The surface this nanobody covers is a cluster of loops on a YjgF-like protein. One loop offers glycine, proline and a greasy isoleucine. A second is short and polar, and a third places a positively charged lysine beside a proline. There is no deep pocket, so a binder has to lie flat across all three. All structures here are computed, and the effects on binding are presumably fair guesses by a structure prediction model, not measurements.

Target, YjgF-like protein: MSVASTHPSLSIVSTPNAPGAIGPYSQAIKVGDLLFCSGCLPVDPSTGAIPDDVAAQTKQALKNLRAVVEAGGSELGKVAKTTVFLKNMNDFLTVNKYYEDAFGDHKPARSAVEVARLPKDVLVEIECIASLK

Starting nanobody: EVQLVESGGGLVQAGGSLGLSCSASGLTDKYTVLGWYRQAPGKQREFVARITRDGSTEYADTVKGRFTISRDNAKNTVYLQMNSLKPEDTAVYYCSSDSEFSPIYWGQGTLVTVSS

The two are predicted to dock like this:
Amino acid sequence: MSVASTHPSLSIVSTPNAPGAIGPYSQAIKVGDLLFCSGCLPVDPSTGAIPDDVAAQTKQALKNLRAVVEAGGSELGKVAKTTVFLKNMNDFLTVNKYYEDAFGDHKPARSAVEVARLPKDVLVEIECIASLK
Amino acid sequence: EVQLVESGGGLVQAGGSLGLSCSASGLTDKYTVLGWYRQAPGKQREFVARITRDGSTEYADTVKGRFTISRDNAKNTVYLQMNSLKPEDTAVYYCSSDSEFSPIYWGQGTLVTVSS
């Protein structure tokens, strides 16, 4: 028997300021005091473009993540956990530079992993869990 | 392979209306989102509107209330009804197909010119 609707304990987050959901998922879900954000691809929501290099892709992915986190009623300073998906671990220092710029003095818990392939053949994807408190 | 063919562009006077259509073939994913972007001379391509298979829509702030996107799933065709047109709406309009794992596909574009 299939699920008929989203349980009322969950709230769906949607914003035009990040790439829209183009599959069976939401940009983010609120439950209790936590915000669960889907992985953000480095797609510019206003143009549909994906930047060519990993530095520009990282900046766009973080901009999209910030937009989703803020639409959920949180902020990057309240991000508790990130997961950074990399096509190539050799890009980690470059990704880390822009990651640090985005989070400033805040240091979320983090996993970083190299993956065989990312959607749209992007070089980086970033997801997070943020506090709503 | 996804192929997108736009039609309906042309010259229209300010305040007028124009309907665009786009025939899509090769769609394989039921979650594919169809939409419209536009590119004015000297500017970057910008999002206009998009529609999911189940009819959920999203519009750029600059066109809300004036443009309506719709979709005929049986014909794999997406439409853009443009009302209350302004000279700022002059652009090449591109149909788009966006699926979760593939690059965004673009049509060749159709020119809309809005004269004062």

Residues are numbered sequentially along each chain, so nanobody positions may differ from antibody schemes.

In the starting design, the binder's CDR1 places Y31 on the target's G23 and P24, and V33 on I22. Framework residues Y37, R45 and F47 cover the target's S46, T47 and G48, and E58 in CDR2 rests on P16. CDR3 does the most: D98 touches I22 and forms a salt bridge with K120, E100 also touches I22, S99, F101 and S102 hydrogen-bond to K120 through their backbones, F101 leans on P119, and I104 sits on G48. This design is the first baseline.

### Step 1: Y31W and S99L

Q: Y31 lies against the target's G23 and P24, and S99 makes a backbone hydrogen bond to K120. What if Y31W supplies a larger aromatic ring while S99L swaps a small polar side chain for a bulky greasy one?

A: The variant is expected to be a much weaker binder, so the baseline stays. The model no longer settles on a way to dock it, which leaves no contacts to interpret. Extra bulk at one or both positions may be hard to fit, but the pair can't be separated.

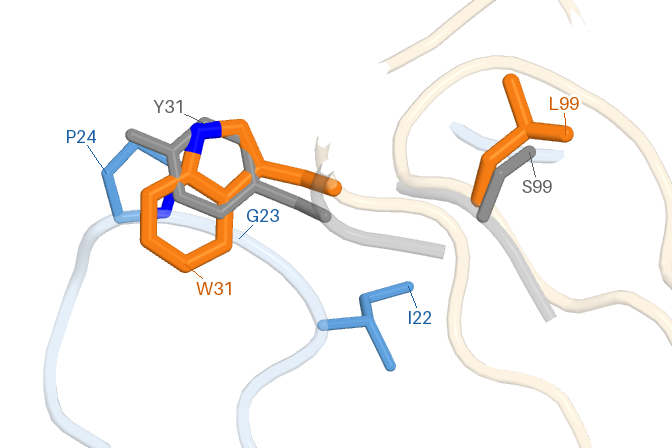
Close-up of Y31W and S99L, with the old side chains in gray, the new ones in orange and the target's I22, G23 and P24 in blue. Only one of the repeated predictions is pictured each time, with dashes for its possible hydrogen bonds; the text goes by what most predictions agree on, which may be fewer bonds.

### Step 2: S99K and S102G

Q: S99 and S102 both hydrogen-bond to K120 through their backbones. How does the design cope with S99K, long and positively charged, alongside S102G, which has no side chain at all?

A: Predicted affinity falls, and the baseline is kept. Again the docked position is uncertain. A large side chain at 99 that also carries the same charge as the target's K120 is a plausible problem, though S102G could contribute.

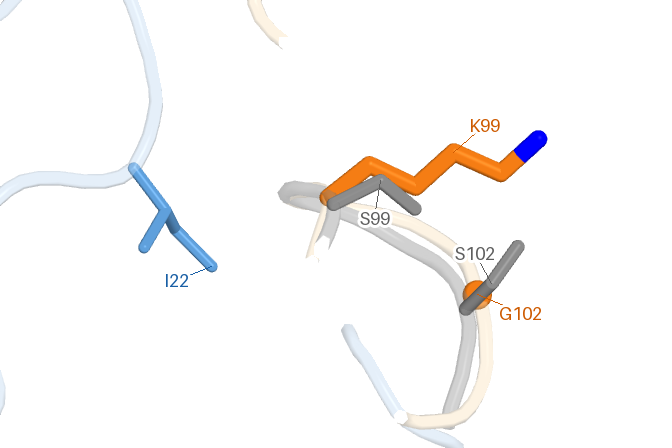
Close-up of S99K and S102G, with the target's I22.

### Step 3: S99T and S102R

Q: The same two serines change again, to a slightly larger polar residue (S99T) and a long, positively charged one (S102R). Do the backbone bonds to K120 survive?

A: They do, and the variant ranks about level with the baseline, which doesn't change. Since both contacts come from the backbone, the side chains probably have some freedom here.

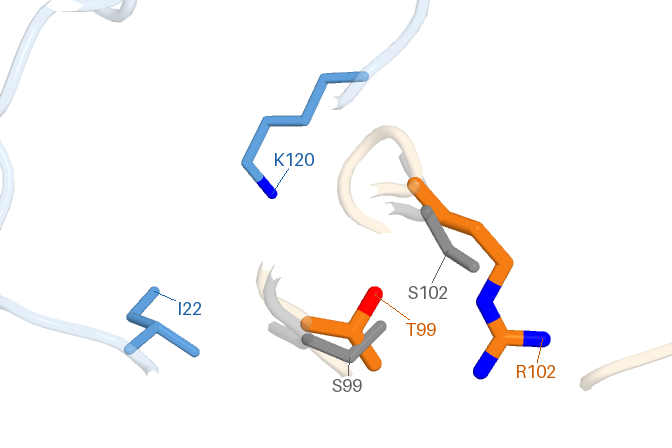
Close-up of S99T and S102R, with the target's I22 and K120.

### Step 4: Y31I and V33E

Q: In CDR1, Y31 covers G23 and P24 while V33 touches I22. What follows from Y31I, which gives up the aromatic ring, and V33E, which brings in a negative charge?

A: This is a poorer predicted binder, and the baseline remains. No reliable docked arrangement emerges. A charged side chain facing greasy I22 is a likely mismatch, and the lost ring may matter too.

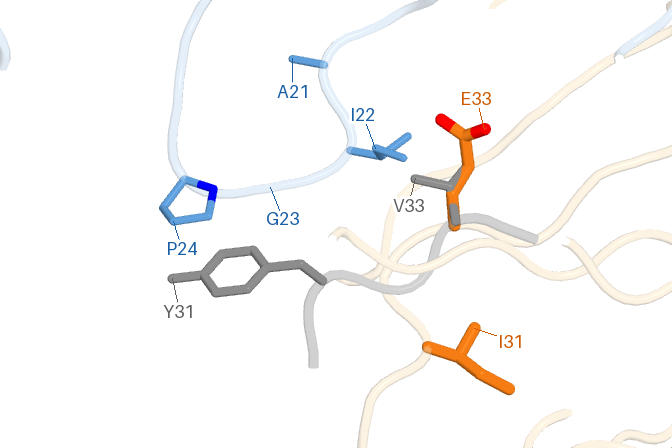
Close-up of Y31I and V33E, laid onto the earlier design's pose, with the target's A21, I22, G23 and P24.

### Step 5: E58A and S102E

Q: E58 rests on the target's P16, and S102 holds K120 by its backbone. Does it matter if E58A trims the first and S102E adds a negative charge at the second?

A: Predicted affinity hardly moves, so the baseline stands. A58 has no lasting contact with the target, while E102 keeps the backbone bond. The touch on P16 seems to add little.

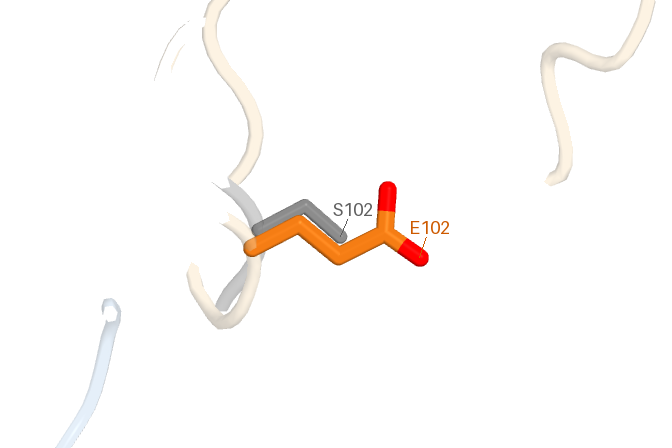
Close-up of S102E, with no target residue near enough to be drawn.

### Step 6: E58I and S99A

Q: What if position 58 becomes greasy and branched (E58I), in place of the glutamate on P16, and S99A removes the hydroxyl from a residue that bonds to K120 through its backbone?

A: The two designs are expected to bind about equally well, and the baseline is unchanged. I58 loses P16, but A99 retains its bond to K120. That fits a serine whose side chain is not the part doing the work.

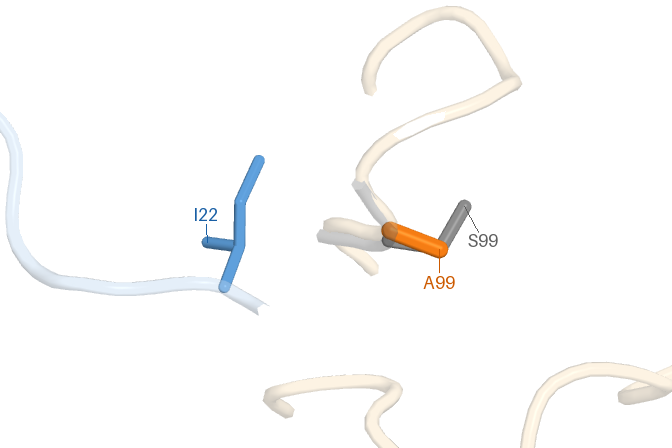
Close-up of S99A, with the target's I22.

### Step 7: E58L and S99N

Q: E58L tries another greasy residue over P16, and S99N a somewhat larger polar one beside K120. Is either a change the interface notices?

A: Apparently not: the variant ranks roughly even with the baseline, which carries on. L58 still rests on P16 and N99 still bonds to K120 through its backbone. With both contacts preserved, there is little reason to expect a shift.

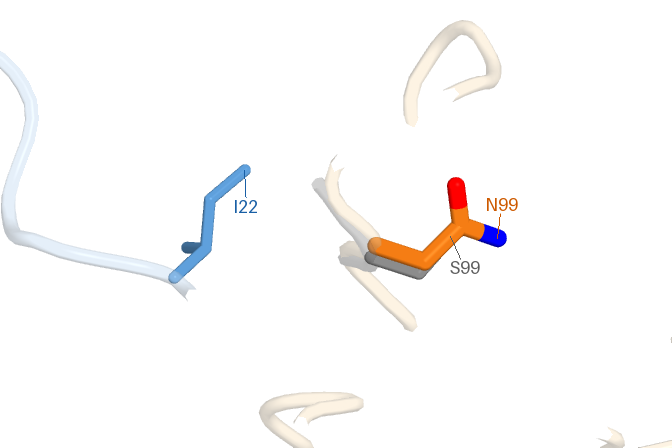
Close-up of S99N, with the target's I22.

### Step 8: F101I and S102T

Q: F101 leans on the target's P119 and shares a backbone-to-backbone hydrogen bond with K120; S102 bonds to K120 through its backbone. What if F101I replaces the ring with a smaller greasy side chain, and S102T adds a methyl group?

A: The variant ranks higher, and both substitutions pass into the new baseline. I101 gives up P119, yet both bonds to K120 remain. Elsewhere, the binder's R50 now touches G20 and hydrogen-bonds through its side chain to the backbone of A21, and E100 reaches G23 as well as I22. The smaller residue at 101 may let the binder settle closer to that loop, but the two substitutions share the credit.

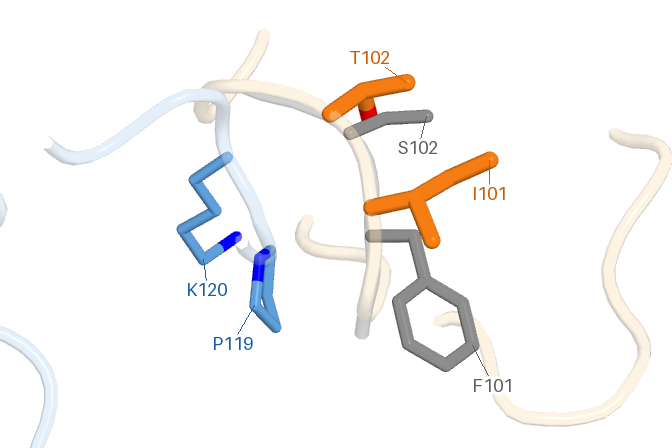
Close-up of F101I and S102T, with the target's P119 and K120.

### Step 9: Y31D and I101F

Q: Y31 still covers G23 and P24, and I101 holds K120 by its backbone. What happens when Y31D puts a small negative charge in the ring's place and I101F restores the phenylalanine?

A: Predicted affinity drops sharply, so the baseline holds. F101 recovers P119 and keeps its bond to K120, but D31 only grazes I22, G23 and P24. R50 loses its bond to A21, and E100 lets go of both I22 and G23. A small charged residue is a poor substitute for a broad ring on this surface, though I101F may share the blame.

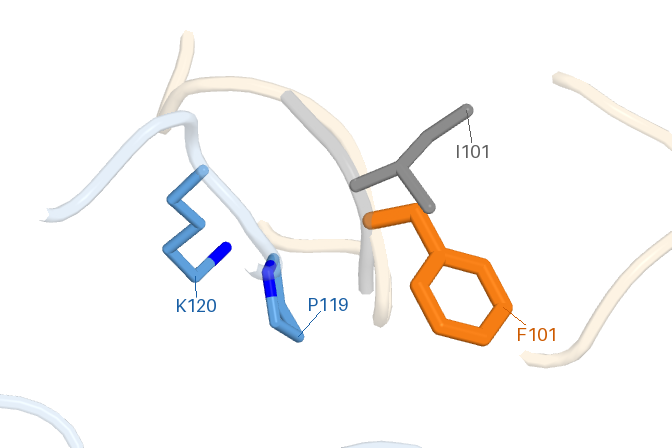
Close-up of I101F, with the target's P119 and K120.

### Step 10: D98H and S99R

Q: D98 touches I22 and forms the salt bridge with K120, next to the backbone bond from S99. Can the loop accept D98H, which gives up the negative charge, with S99R, which adds a positive one?

A: The pair is expected to reduce affinity severely, and the baseline stays put. The docked position can't be trusted. Losing the charge that pairs with K120 while adding one that repels it is the likeliest explanation.

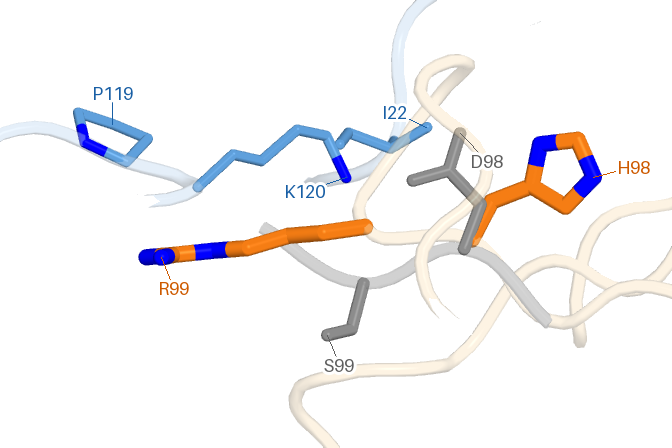
Close-up of D98H and S99R, laid onto the earlier design's pose, with the target's I22, P119 and K120.

### Step 11: V33T and P103L

Q: V33 rests on I22, while P103 makes only slight contact with K120. What do V33T, similar in size but more polar, and P103L, more flexible and greasy, do?

A: They make a weaker predicted binder, so the baseline is retained. T33 has only a faint hold on I22, L103 skims I50 and K120 on the target, and R50 loses both G20 and A21. A polar group facing isoleucine may explain part of this; the share due to P103L is unknown.

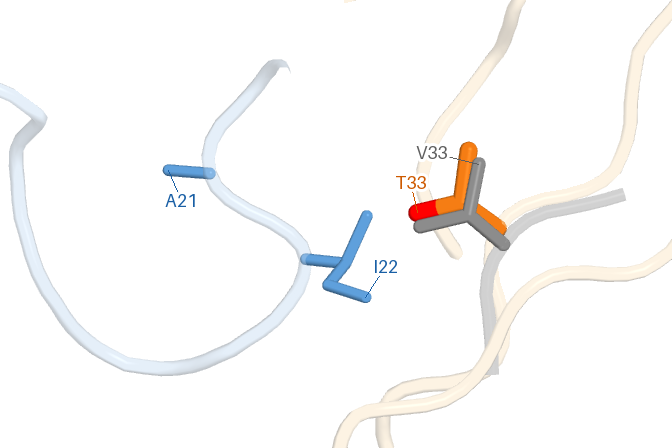
Close-up of V33T, with the target's A21 and I22.

### Step 12: T32V and I101L

Q: T32 has no lasting contact with the target, and I101 bonds to K120 backbone to backbone. Does anything change with T32V, greasier at a similar size, and I101L, which moves the branch further along the side chain?

A: Yes: this is a better predicted binder, and both substitutions join the baseline. The listed contacts don't explain why, since V32 still has no steady partner and L101 makes the same bond as I101. Nor can the gain be assigned to one of them.

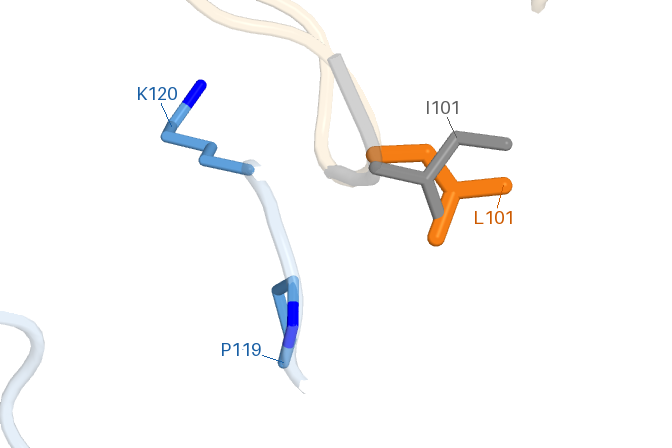
Close-up of I101L, with the target's P119 and K120.

### Step 13: P103R and I104L

Q: P103 brushes K120, and I104 sits on G48. Would P103R, with a long charged reach, and I104L, a greasy residue of the same size, improve the end of CDR3?

A: The variant ranks lower, and the baseline remains in place. On paper it gains contacts: R103 lies on I50 and K120 and its side chain bonds to the backbone of K120, while L104 stays on G48. Added contact clearly isn't enough here; placing a positive charge beside K120 may carry a cost.

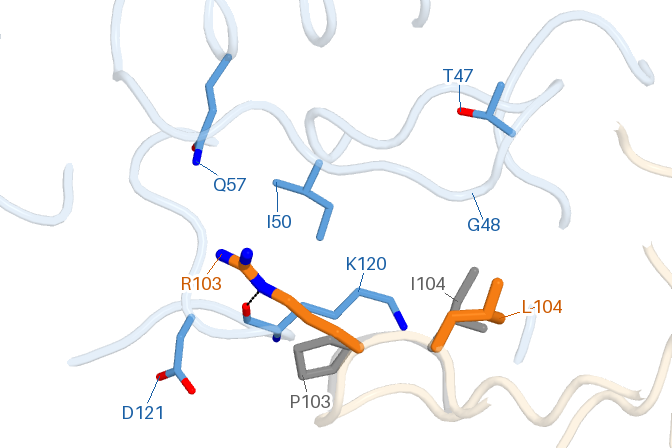
Close-up of P103R and I104L, with the target's T47, G48, I50, Q57, K120 and D121.

### Step 14: Y31M and T102Y

Q: Can Y31M, long and greasy but not aromatic, cover G23 and P24, while T102Y puts a large ring where threonine bonds to K120 through its backbone?

A: It is expected to be a far weaker binder, and the baseline is untouched. Y102 keeps the bond to K120, but M31 has only a light touch on I22, and E58 comes off P16. The missing ring at 31 is a reasonable suspect, with T102Y not cleared.

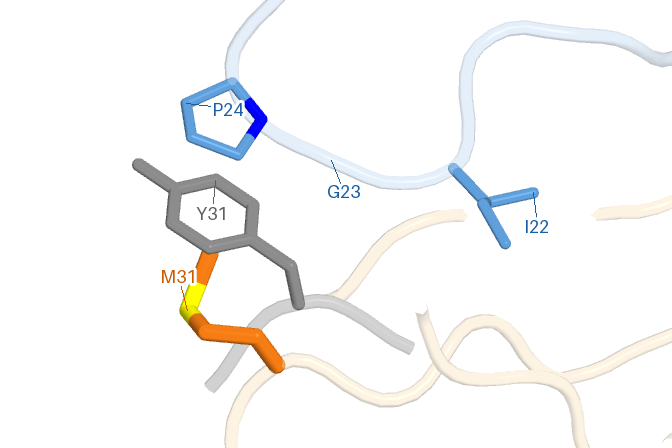
Close-up of Y31M, with the target's I22, G23 and P24.

### Step 15: Y31N and L101F

Q: Y31N replaces the ring over G23 and P24 with a small polar group, and L101F brings phenylalanine back beside K120. Where does that leave the interface?

A: Much worse off, by the prediction, so the baseline persists. F101 regains P119 and keeps its K120 bond, and R45 gains a side-chain bond to the backbone of T47. N31, however, just grazes I22 and P24, probably because it is too small to replace the ring.

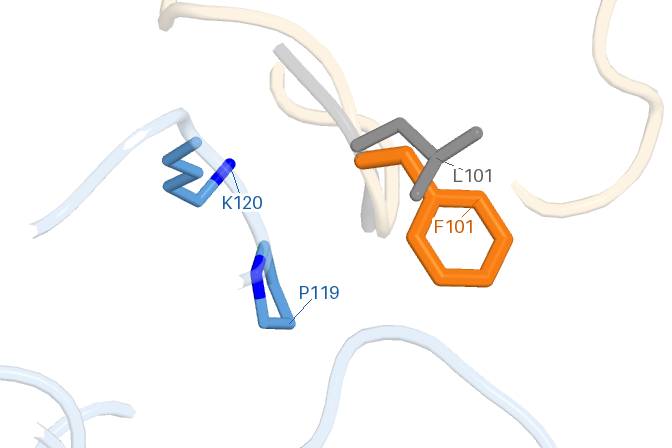
Close-up of L101F, with the target's P119 and K120.

### Step 16: Y31S and L101P

Q: Y31S shrinks the residue over G23 and P24 still further, and L101P puts a rigid proline at a position that bonds to K120 through its backbone. Does the loop hold?

A: Predicted affinity falls steeply, and the baseline is kept. P101 does retain its bond, E100 adds a backbone one to K120, and R45 bonds to T47. But S31 scarcely meets I22, Y37 leaves G48, F47 no longer rests on S46, and E100 leaves G23. Serine is probably too small to cover this surface, although L101P may also disturb the fit.

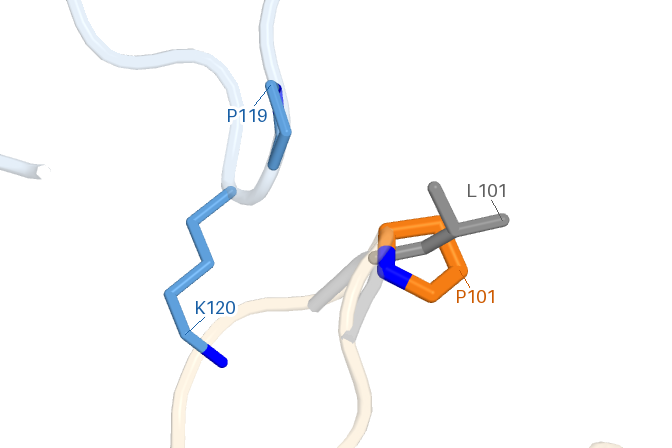
Close-up of L101P, with the target's P119 and K120.

### Step 17: S99L and L101F

Q: With Y31 left alone, what do S99L, bulky and greasy, and L101F, aromatic again, do to two residues that both bond to K120 through their backbones?

A: The variant ranks far lower, leaving the baseline as it is. The model finds no dependable docking for it. Two larger side chains so close together may crowd the loop against the target, but which one matters more is unclear.

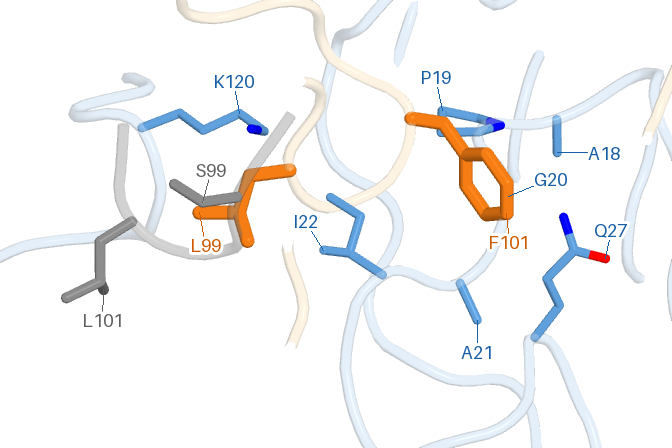
Close-up of S99L and L101F, laid onto the earlier design's pose, with the target's A18, P19, G20, A21, I22, Q27 and K120.

### Step 18: Y31F and D98M

Q: Y31F keeps the ring over G23 and P24 and drops only its hydroxyl. D98M replaces the acid that touches I22 and pairs with K120 by a neutral, greasy residue. Is the ring enough?

A: Not in this combination: it is expected to bind much more weakly, and the baseline stands. The docked pose is lost. The missing negative charge opposite K120 is the likelier cause, but the hydroxyl can't be ruled out.

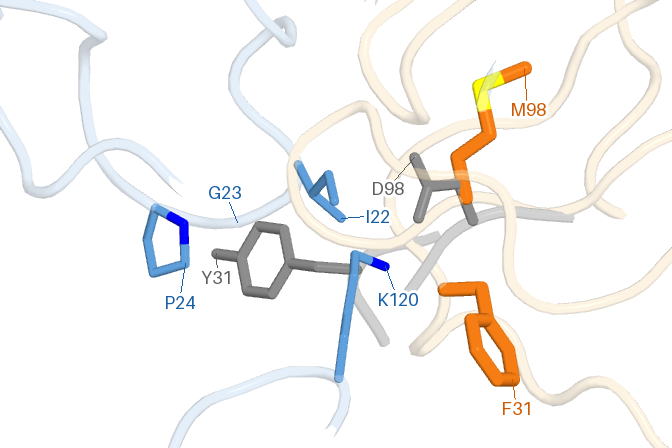
Close-up of Y31F and D98M, laid onto the earlier design's pose, with the target's I22, G23, P24 and K120.

### The final design

The best design is the baseline from step 12, which carries T32V, F101L and S102T. It is predicted to bind far more strongly than the starting nanobody, with moderate confidence in its interface.

Final nanobody: EVQLVESGGGLVQAGGSLGLSCSASGLTDKYVVLGWYRQAPGKQREFVARITRDGSTEYADTVKGRFTISRDNAKNTVYLQMNSLKPEDTAVYYCSSDSELTPIYWGQGTLVTVSS

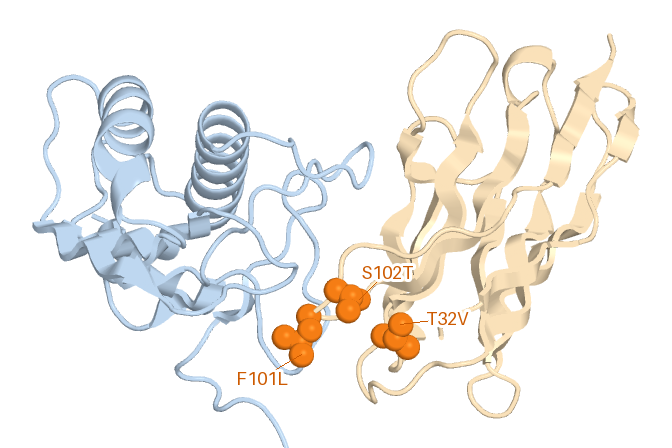
The whole final complex, with the target in pale blue, the binder in pale orange and the side chains that differ from the start as orange spheres.

### What this target wants from a binder

The predictions favor a tyrosine at 31, lying over G23 and P24. Every replacement tried ranks lower, whether larger, smaller, greasy, polar or charged, although each came with a second substitution. Next to it, a small greasy residue at 33 suits I22; the polar and charged alternatives both sit in weaker designs.

K120 calls for a negative charge, and D98 supplies it. Both variants without that acid fare badly, again in company. Positions 99 and 102 hold K120 through their backbones, so their side chains have more freedom. At 99, alanine, threonine and asparagine are tolerated, while leucine, lysine and arginine appear only in designs that lose their pose. At 102, arginine and glutamate are neutral, and threonine belongs to the best design.

At 101, the predictions favor isoleucine or, better still, leucine over phenylalanine, even though phenylalanine gains contact with P119. Proline there appears only in a much weaker design. P103 and I104 are best left alone on present evidence, while 58 is forgiving: losing its touch on P16 costs little.

The things to avoid, then, are losing the ring at 31, losing the acid at 98, and adding bulk at 99. A longer list of contacts is no guarantee either, as P103R and the returning F101 both show.